# Reading an interface through substitutions in a minibinder

The target is a bacterial DUF4258 domain-containing protein.

Target sequence: MEDKPTTYNVAITVNDHSISTVRIGRHYLMKHASYMNDQLILELVKILDGGNFPVNSTTNGIDYYVADVILDDPGKIYRIIWLFEGESLEILGVINTYRRKKKGKS

Starting binder sequence: MTREMIILQTALDALQAKMNVLMYELFKLEEAETDKARLMEVAREYSGYQDTFEEVDALFNEAAAQ

Here is the predicted structure of the unmutated complex.
């Protein structure tokens, strides 16, 4: 299993924060590697650009954010979970991503 | 929303909040690289909550379709 979060440079705005760095955790590889990779996660993050999202939950002073995102396959909804890091909140830390099962055609 | 949907949504919110905490712990354990046994313990606990979340999510979607 890969050991450290990976880091990528970006230039987007989320919740009015100028985001220059995305950090992506490794754990999604243990359960979701068949359909998730860092490149797909970066595509999801870029869709957040220009968005303003409410706090999903707060625990121990940490605000967690969640969004359900559709890329180009309307049958697949991706959930991305993140937090902001850095003194200027310039880092978007992706702690989890996974595909939600959509109740589509049965 | 029906009462059933409210109950299920409340459970989904609680499960997501618990998973957020576990995933942040995994994120920090990954960064530290110091305790693989603990990392696997937290990963197993997270996996159990994710499985439960998926079951409750399916029930919520069934309720919403009625």
């Amino acid at each position: 299993m890969e050991d450290k979060p990976t880091t990528y440079n970006v230039a987007i705005t989320v919740n009015d924060h100028s985001i220059s760095t995305v950090r992506i955790g490794r754990h999604y590889l243990m359960k979701h590697a068949s359909y998730m990779n860092d490149q797909l996660i970066l595509e999801l993050v870029k869709i957040l650009d220009g968005g303003n999202f409410p706090v999903n939950s707060t625990t121990n002073g940490i605000d967690y954010y969640v969004a359900d995102v559709i890329l180009d396959d309307p049958g697949k909804i991706y959930r991305i979970i993140w937090l902001f890091e850095g003194e200027s909140l310039e880092i978007l830390g992706v702690i989890n991503t996974y595909r939600r099962k959509k109740k589509g055609k049965s | 929303m029906t009462r059933e949907m409210i109950i299920l949504q409340t459970a989904l919110d609680a499960l997501q909040a618990k998973m957020n905490v576990l995933m942040y712990e995994l994120f920090k354990l990954e960064e530290a690289e110091t305790d693989k046994a603990r990392l696997m313990e937290v990963a197993r606990e997270y996996s159990g909550y994710q499985d439960t979340f998926e079951e409750v999510d399916a029930l919520f979607n069934e309720a919403a379709a009625q």

All structures here are computer predictions, and the outcomes are calculated from their binding interfaces rather than measured.

## Trial 1: valine 21 to phenylalanine

Val21, on the binder's first helix, rests against the target's Thr59. What happens with the larger phenylalanine in its place?

The variant ranks worse than the starting design, which remains the incumbent, or best design so far. Phe21 still contacts only Thr59, and binder Gln50 loses its packing against target Tyr98. The extra bulk seems to find no new partner.

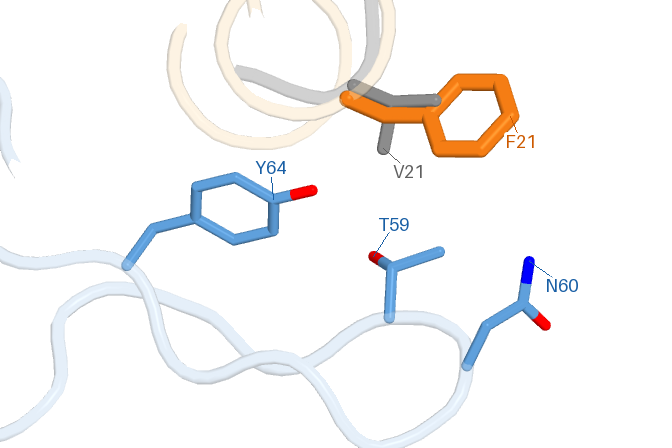
Valine 21 to phenylalanine is shown with the old side chain in gray, the new one in orange, and target Thr59, Asn60 and Tyr64 in blue. Dashes in these pictures mark polar contacts in a single prediction; only those that persist from model to model count as bonds in the text.

## Trial 2: tyrosine 24 to isoleucine

Tyr24, also on the first helix, lies on a hydrophobic patch formed by the target's strand residues Ile62, Tyr64, Leu83 and Ile95. Can isoleucine serve the same patch?

This substitution scores far below the incumbent. The prediction cannot place the binder reliably, so its new contacts are unknown. Isoleucine is hydrophobic, but probably lacks the ring's reach and breadth.

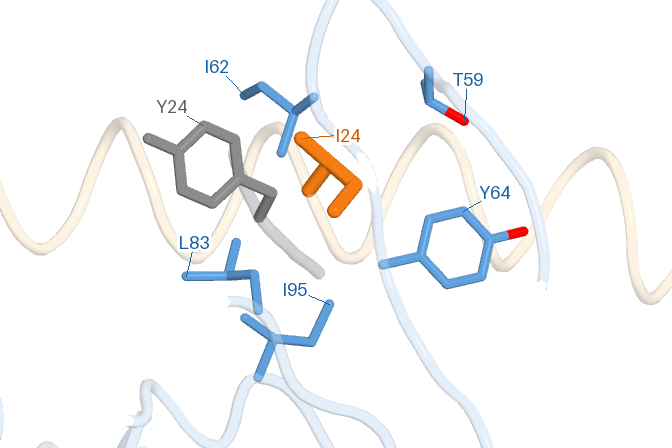
Tyrosine 24 to isoleucine appears beside target Ile62, Tyr64, Leu83 and Ile95.

## Trial 3: asparagine 20 to serine

A turn earlier, the binder's Asn20 hydrogen-bonds to target Asn56 and Ser57 and leans on Tyr64. How does a smaller polar residue fare?

Serine ranks worse. It keeps the Tyr64 contact but makes neither hydrogen bond, probably because it is too short. Binder Gln50 also loses contact with target Tyr98.

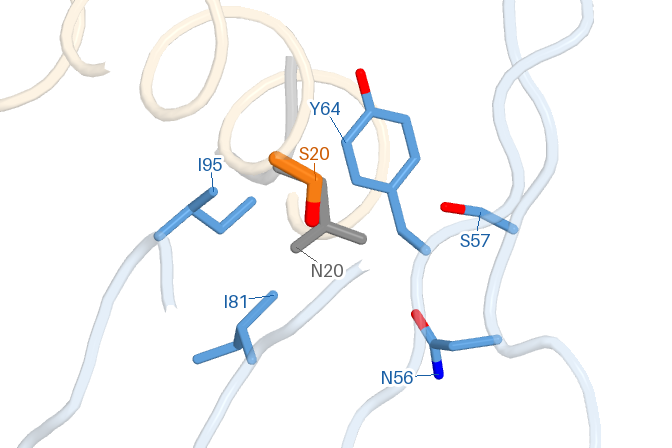
Asparagine 20 to serine is drawn with target Asn56, Ser57 and Tyr64.

## Trial 4: phenylalanine 27 to arginine

Phe27, on the binder's first helix, sits against target Pro5, Arg23, Gly25 and Ile95. What does arginine do here?

The design falls far below the incumbent, with no dependable bound arrangement. Plausibly, the substitution both gives up the ring's packing and brings a positive charge close to that of Arg23.

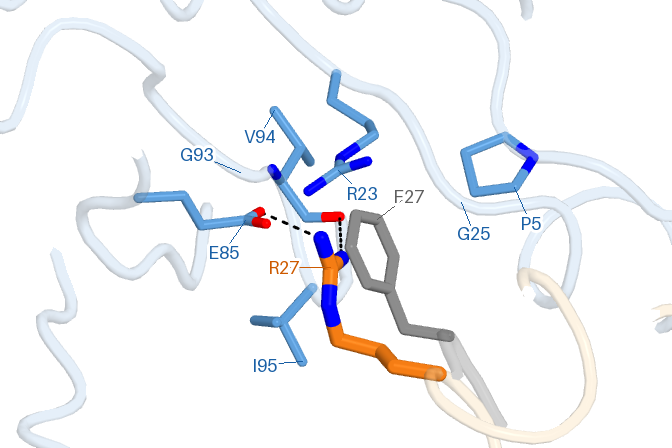
Phenylalanine 27 to arginine is shown among target Pro5, Arg23, Gly25 and Ile95.

## Trial 5: asparagine 20 to tryptophan

The binder's Asn20 touches the target's aromatic Tyr64 while bonding to Asn56 and Ser57. Does a large ring suit that setting?

Tryptophan ranks far worse, and the binder's position becomes uncertain. Its double ring is likely too bulky and unable to reproduce the amide's hydrogen bonds.

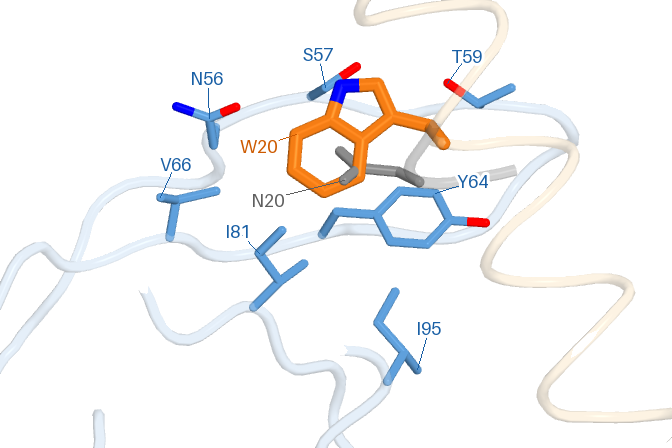
Asparagine 20 to tryptophan appears with target Asn56, Ser57 and Tyr64.

## Trial 6: phenylalanine 53 to tyrosine

On the binder's second helix, Phe53 only grazes target Arg79 and Tyr98. What difference does an added hydroxyl make?

Tyrosine scores above the starting design, and this variant becomes the incumbent. Tyr53 hydrogen-bonds to Arg79, so the likely benefit is a specific polar contact in place of a loose one. Elsewhere, binder Glu54 gains a salt bridge with target Lys101, while binder Gln16 and Gln50 lose their contacts with Tyr98.

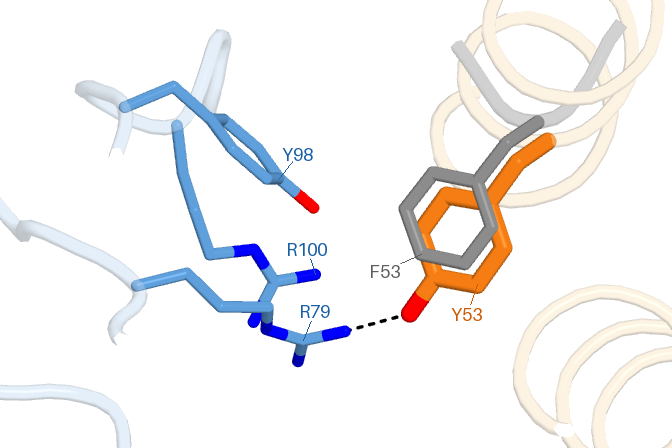
Phenylalanine 53 to tyrosine is drawn beside target Arg79, Tyr98 and Arg100.

## Trial 7: asparagine 20 to valine

Valine is close to asparagine in size, but nonpolar. Can the binder's Asn20 trade its bonds to target Asn56 and Ser57 for hydrophobic packing?

The trade ranks far worse than the new incumbent. Val20 meets target Thr59, Ile62, Tyr64 and Ile95, but the binder shifts, breaking contacts that include its Gln16 bond to target Arg79. This suggests that asparagine helps hold the helix in register.

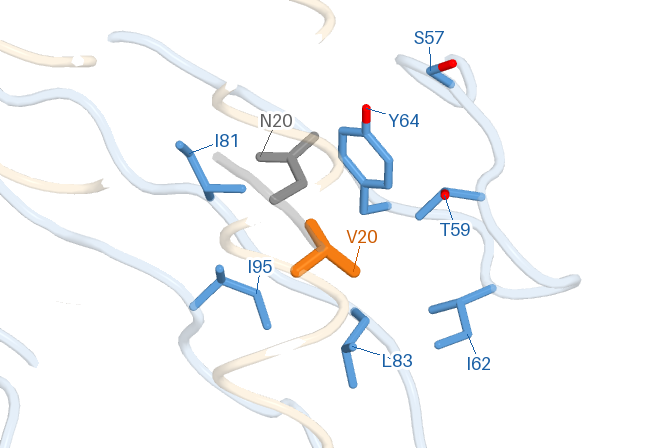
Asparagine 20 to valine is shown with target Thr59, Ile62, Tyr64 and Ile95.

## Trial 8: asparagine 20 to phenylalanine and glutamate 54 to tyrosine

Binder Asn20 bonds to target Asn56 and Ser57, and Glu54, on the second helix, pairs with target Lys101. What if both become aromatic?

Together they score far below the incumbent, and no trustworthy complex emerges. The earlier results at position 20 make phenylalanine a suspect, but the two effects cannot be separated.

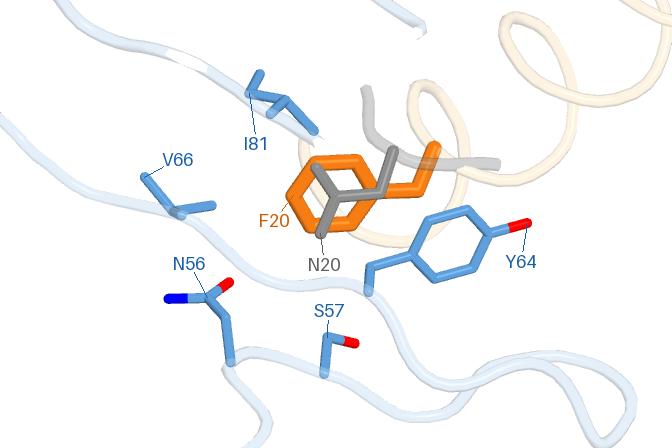
Asparagine 20 to phenylalanine appears near target Asn56, Ser57 and Tyr64.

## Trial 9: tyrosine 53 to glutamine

The binder's Tyr53 hydrogen-bonds to target Arg79. Can glutamine, another hydrogen-bonding residue, take over?

It ranks worse. Gln53 merely brushes target Arg79 and Tyr98, and the binder's Glu54 salt bridge disappears, although its Gln50 gains a bond to target Lys31. The rigid ring probably delivers a polar group to Arg79 better than a shorter, flexible chain.

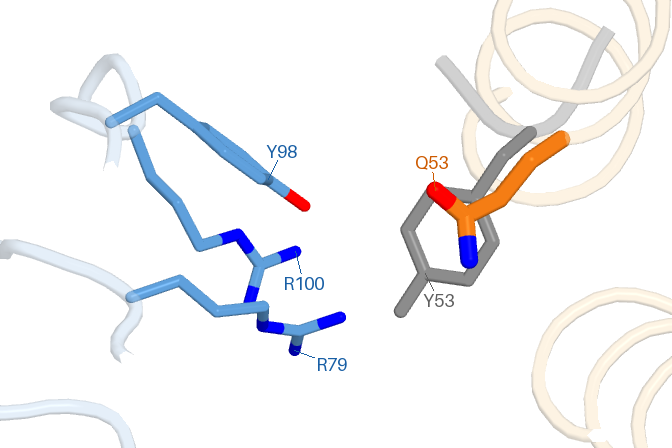
Tyrosine 53 to glutamine is drawn with target Arg79, Tyr98 and Arg100.

## Trial 10: tyrosine 24 to methionine

Binder Tyr24 covers target Ile62, Tyr64, Leu83 and Ile95. Can a long, flexible methionine mold itself to them?

The result is far below the incumbent. Met24 only skims the first three, and other contacts go, including the bond from binder Asn20 to target Asn56. A slender chain seems unable to fill the ring's space.

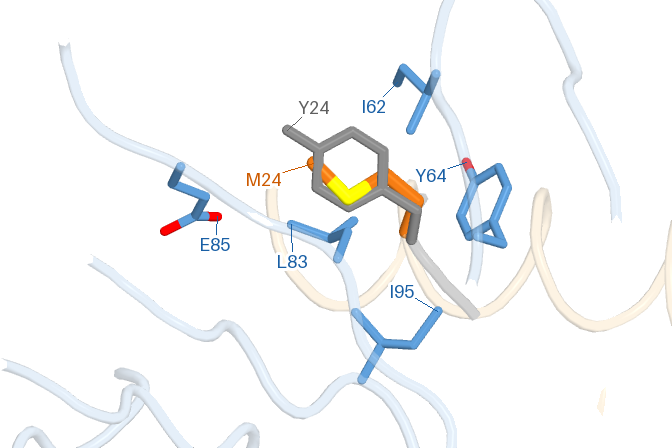
Tyrosine 24 to methionine is shown against target Ile62, Tyr64, Leu83 and Ile95.

## Trial 11: tyrosine 24 to glycine

What follows when glycine replaces the binder's Tyr24, leaving no side chain over that same target patch?

The design ranks far worse. Gly24 scarcely reaches target Tyr64 and Ile95, and binder Glu54 loses its salt bridge. The uncovered patch is the likely cause, and glycine may also destabilize the helix.

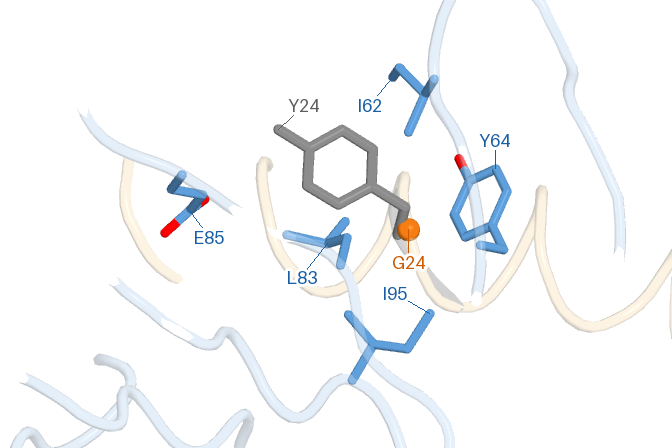
Tyrosine 24 to glycine appears with target Ile62, Tyr64, Leu83 and Ile95.

## Trial 12: phenylalanine 27 to isoleucine

Binder Phe27 spans target Pro5, Arg23, Gly25 and Ile95. How does a branched hydrophobic residue compare?

Isoleucine scores far below it. Only the Ile95 contact survives, and nearby binder Glu30 loses its hold on target Arg26 while gaining contacts with His27. The site appears to need the ring's shape as well as its nonpolar character.

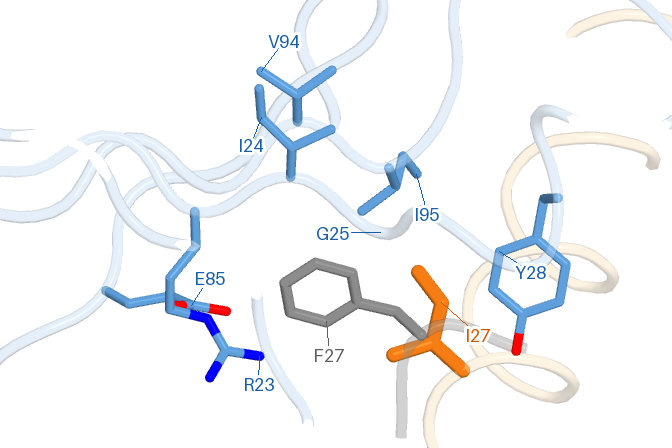
Phenylalanine 27 to isoleucine is drawn beside target Arg23, Gly25 and Ile95.

## Trial 13: leucine 26 to isoleucine

Leu26, on the binder's first helix, rests against His27 in a target helix. Does moving the side chain's branch point matter?

Isoleucine ranks better and joins Tyr53 in the incumbent. Ile26 rests on the same histidine, so the contacts do not explain the gain.

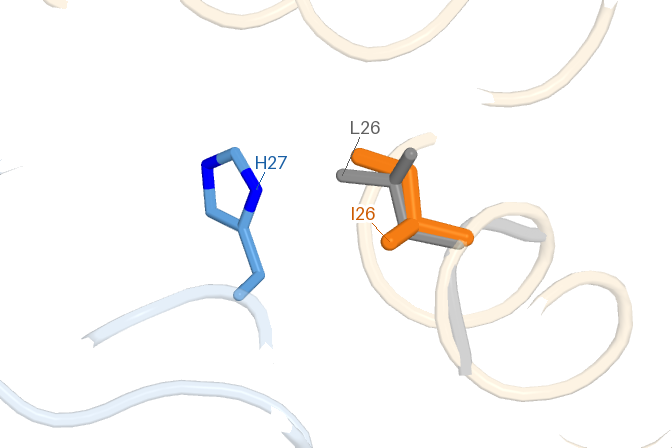
Leucine 26 to isoleucine is shown next to target His27.

## Trial 14: aspartate 51 to glutamate

In the incumbent, Asp51 on the second helix makes only faint contact with target Lys31. What does a longer acid do?

It scores about level with the incumbent, and Asp51 stays. Glu51 finds no consistent partner, so probably little is gained or lost. In the binder's loop, Glu33 gains a bond to the backbone of target Asp3 but approaches the like-charged Glu2.

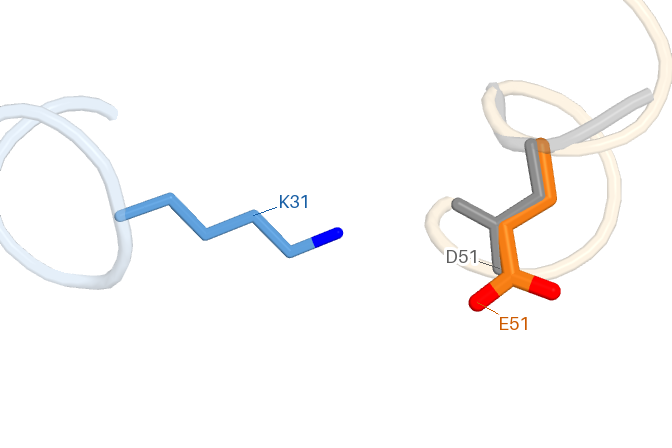
Aspartate 51 to glutamate appears beside target Lys31.

## Trial 15: phenylalanine 27 to aspartate and glutamine 50 to methionine

Binder Phe27 lies against target Pro5, Arg23, Gly25 and Ile95, while Gln50, on the second helix, grazes target Tyr98. How do an acid and a methionine fare in their places?

The pair ranks far worse. Asp27 forms a salt bridge with Arg23 but loses the ring's packing, and Met50 settles against target Lys31 and Tyr98. The missing ring probably outweighs both new interactions, though neither substitution is tested alone.

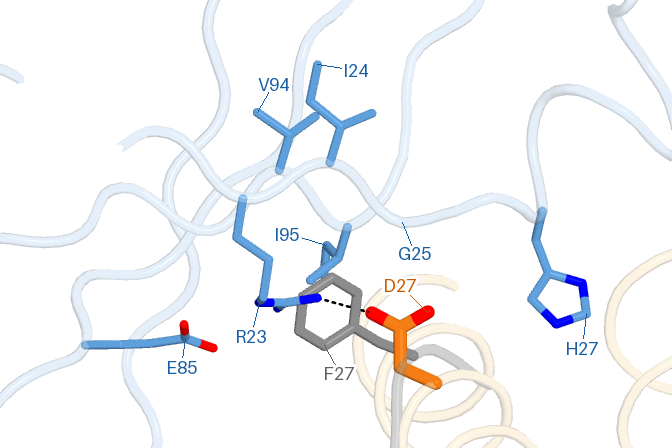
Phenylalanine 27 to aspartate is drawn with target Arg23, Gly25 and Ile95.

## Trial 16: glutamate 31 to glutamine

Near the end of the first helix, binder Glu31 forms a salt bridge with target Arg23. What happens without its charge?

The ranking is essentially unchanged, and the incumbent keeps Glu31. Gln31 hydrogen-bonds to the same arginine, suggesting that a neutral polar partner is enough.

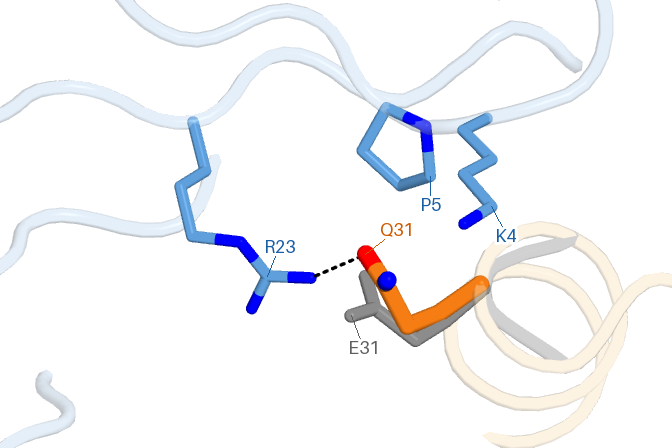
Glutamate 31 to glutamine is shown near target Lys4, Pro5 and Arg23.

## Trial 17: phenylalanine 27 to tryptophan and aspartate 57 to glutamine

Binder Phe27 contacts target Pro5, Arg23, Gly25 and Ile95, and Asp57, on the second helix, pairs with target Arg100. What comes of enlarging the ring and neutralizing the acid?

This variant scores far below the incumbent. Trp27 keeps the old partners and adds target Glu85, Gly93 and Val94, with a hydrogen bond to Glu85. Gln57 hydrogen-bonds to Arg100, but binder Glu54 loses its salt bridge and binder Tyr24 loses contact with Ile95. Crowding, weaker charge pairing or both may be responsible.

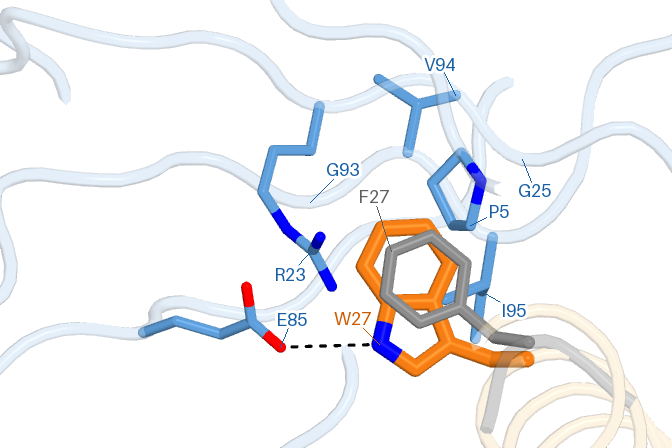
Phenylalanine 27 to tryptophan appears among target Pro5, Arg23, Glu85, Gly93, Val94 and Ile95.

## Trial 18: methionine 23 to leucine and tyrosine 46 to glutamate

Met23, on the binder's first helix, touches target His27, Ile95 and Asn96. Tyr46, on its second, leans on His27 and hydrogen-bonds to Asn96. How do leucine and glutamate compare?

They rank better, and both enter the incumbent. Leu23 keeps methionine's partners and adds target Ile81, while Glu46 hydrogen-bonds to His27 and gives up Asn96. Binder Gln50 regains target Tyr98, and binder Tyr24 loses Ile95. Snugger packing or the new bond may help, but neither substitution can take the credit alone.

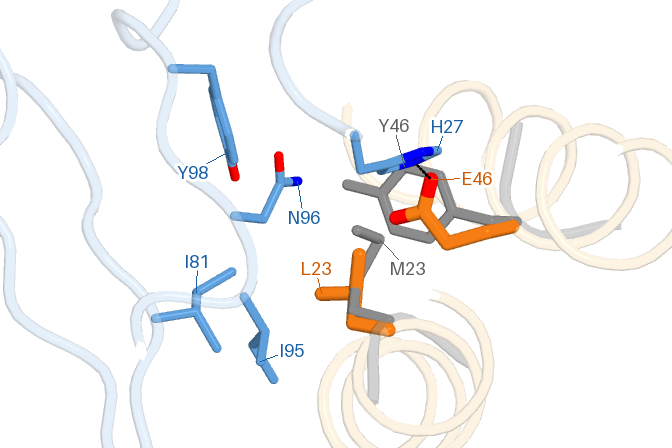
Methionine 23 to leucine and tyrosine 46 to glutamate are drawn with target His27, Ile81, Ile95 and Asn96.

## Trial 19: glutamate 46 to lysine and tyrosine 53 to phenylalanine

Binder Glu46 bonds to target His27, and binder Tyr53 to target Arg79. What results from reversing the former's charge and removing the latter's hydroxyl?

The design ranks about the same, so the incumbent stands. Lys46 both bonds to His27 and lies against it, while Phe53 loses the Arg79 bond. Binder Met40 gains contact with target Met30, and binder Asp51 loses a salt bridge with target Lys31. Since tyrosine outranks phenylalanine in trial 6, lysine may be offsetting a loss.

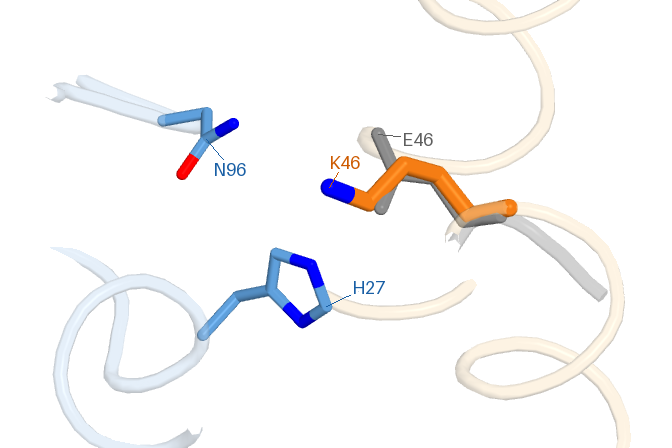
Glutamate 46 to lysine is shown beside target His27 and Asn96.

## The resulting design

The best design overall comes from trial 18 and ranks far better than the start, with a confidently predicted interface. It carries methionine 23 to leucine, leucine 26 to isoleucine, tyrosine 46 to glutamate and phenylalanine 53 to tyrosine.

Final binder sequence: MTREMIILQTALDALQAKMNVLLYEIFKLEEAETDKARLMEVAREESGYQDTYEEVDALFNEAAAQ

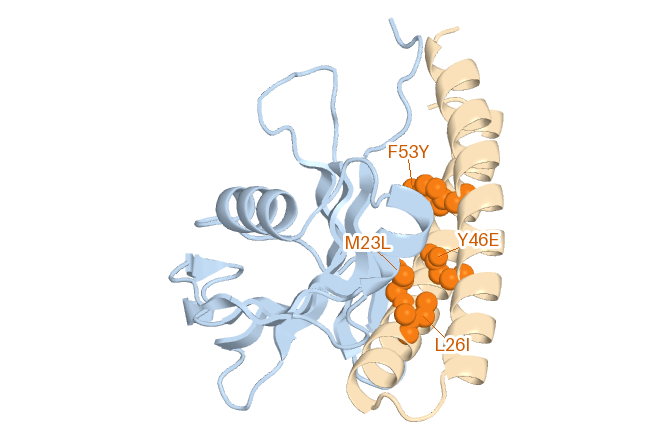
The final complex shows the target in pale blue and the binder in pale orange, with side chains that differ from the start as orange spheres.

## What this target wants from a binder

The predictions favor three anchors on the binder's first helix. Asn20 offers a compact amide to target Asn56 and Ser57, Tyr24 lays a ring over target Ile62, Tyr64 and Leu83, and Phe27 fits against target Pro5, Arg23, Gly25 and Ile95. Around these anchors, the preferred design has branched hydrophobic residues: Val21, Leu23 and Ile26.

On the second helix, the predictions favor polar partners. The binder's Tyr53 reaches target Arg79, and its Asp51, Glu54 and Asp57 pair with target Lys31, Lys101 and Arg100, though no trial isolates the value of those charges. Position 46 can bond to target His27 with either charge, and position 31, on the first helix, can meet target Arg23 with an acid or an amide.

The changes to avoid are those that disturb an anchor: shorter, bulkier or nonpolar residues at 20, and loss of the ring at 24 or 27. Extra bulk at 21 is also disfavored, and a larger ring at 27 is doubtful. In these models, a side chain that touches more of the target does not necessarily make a better design.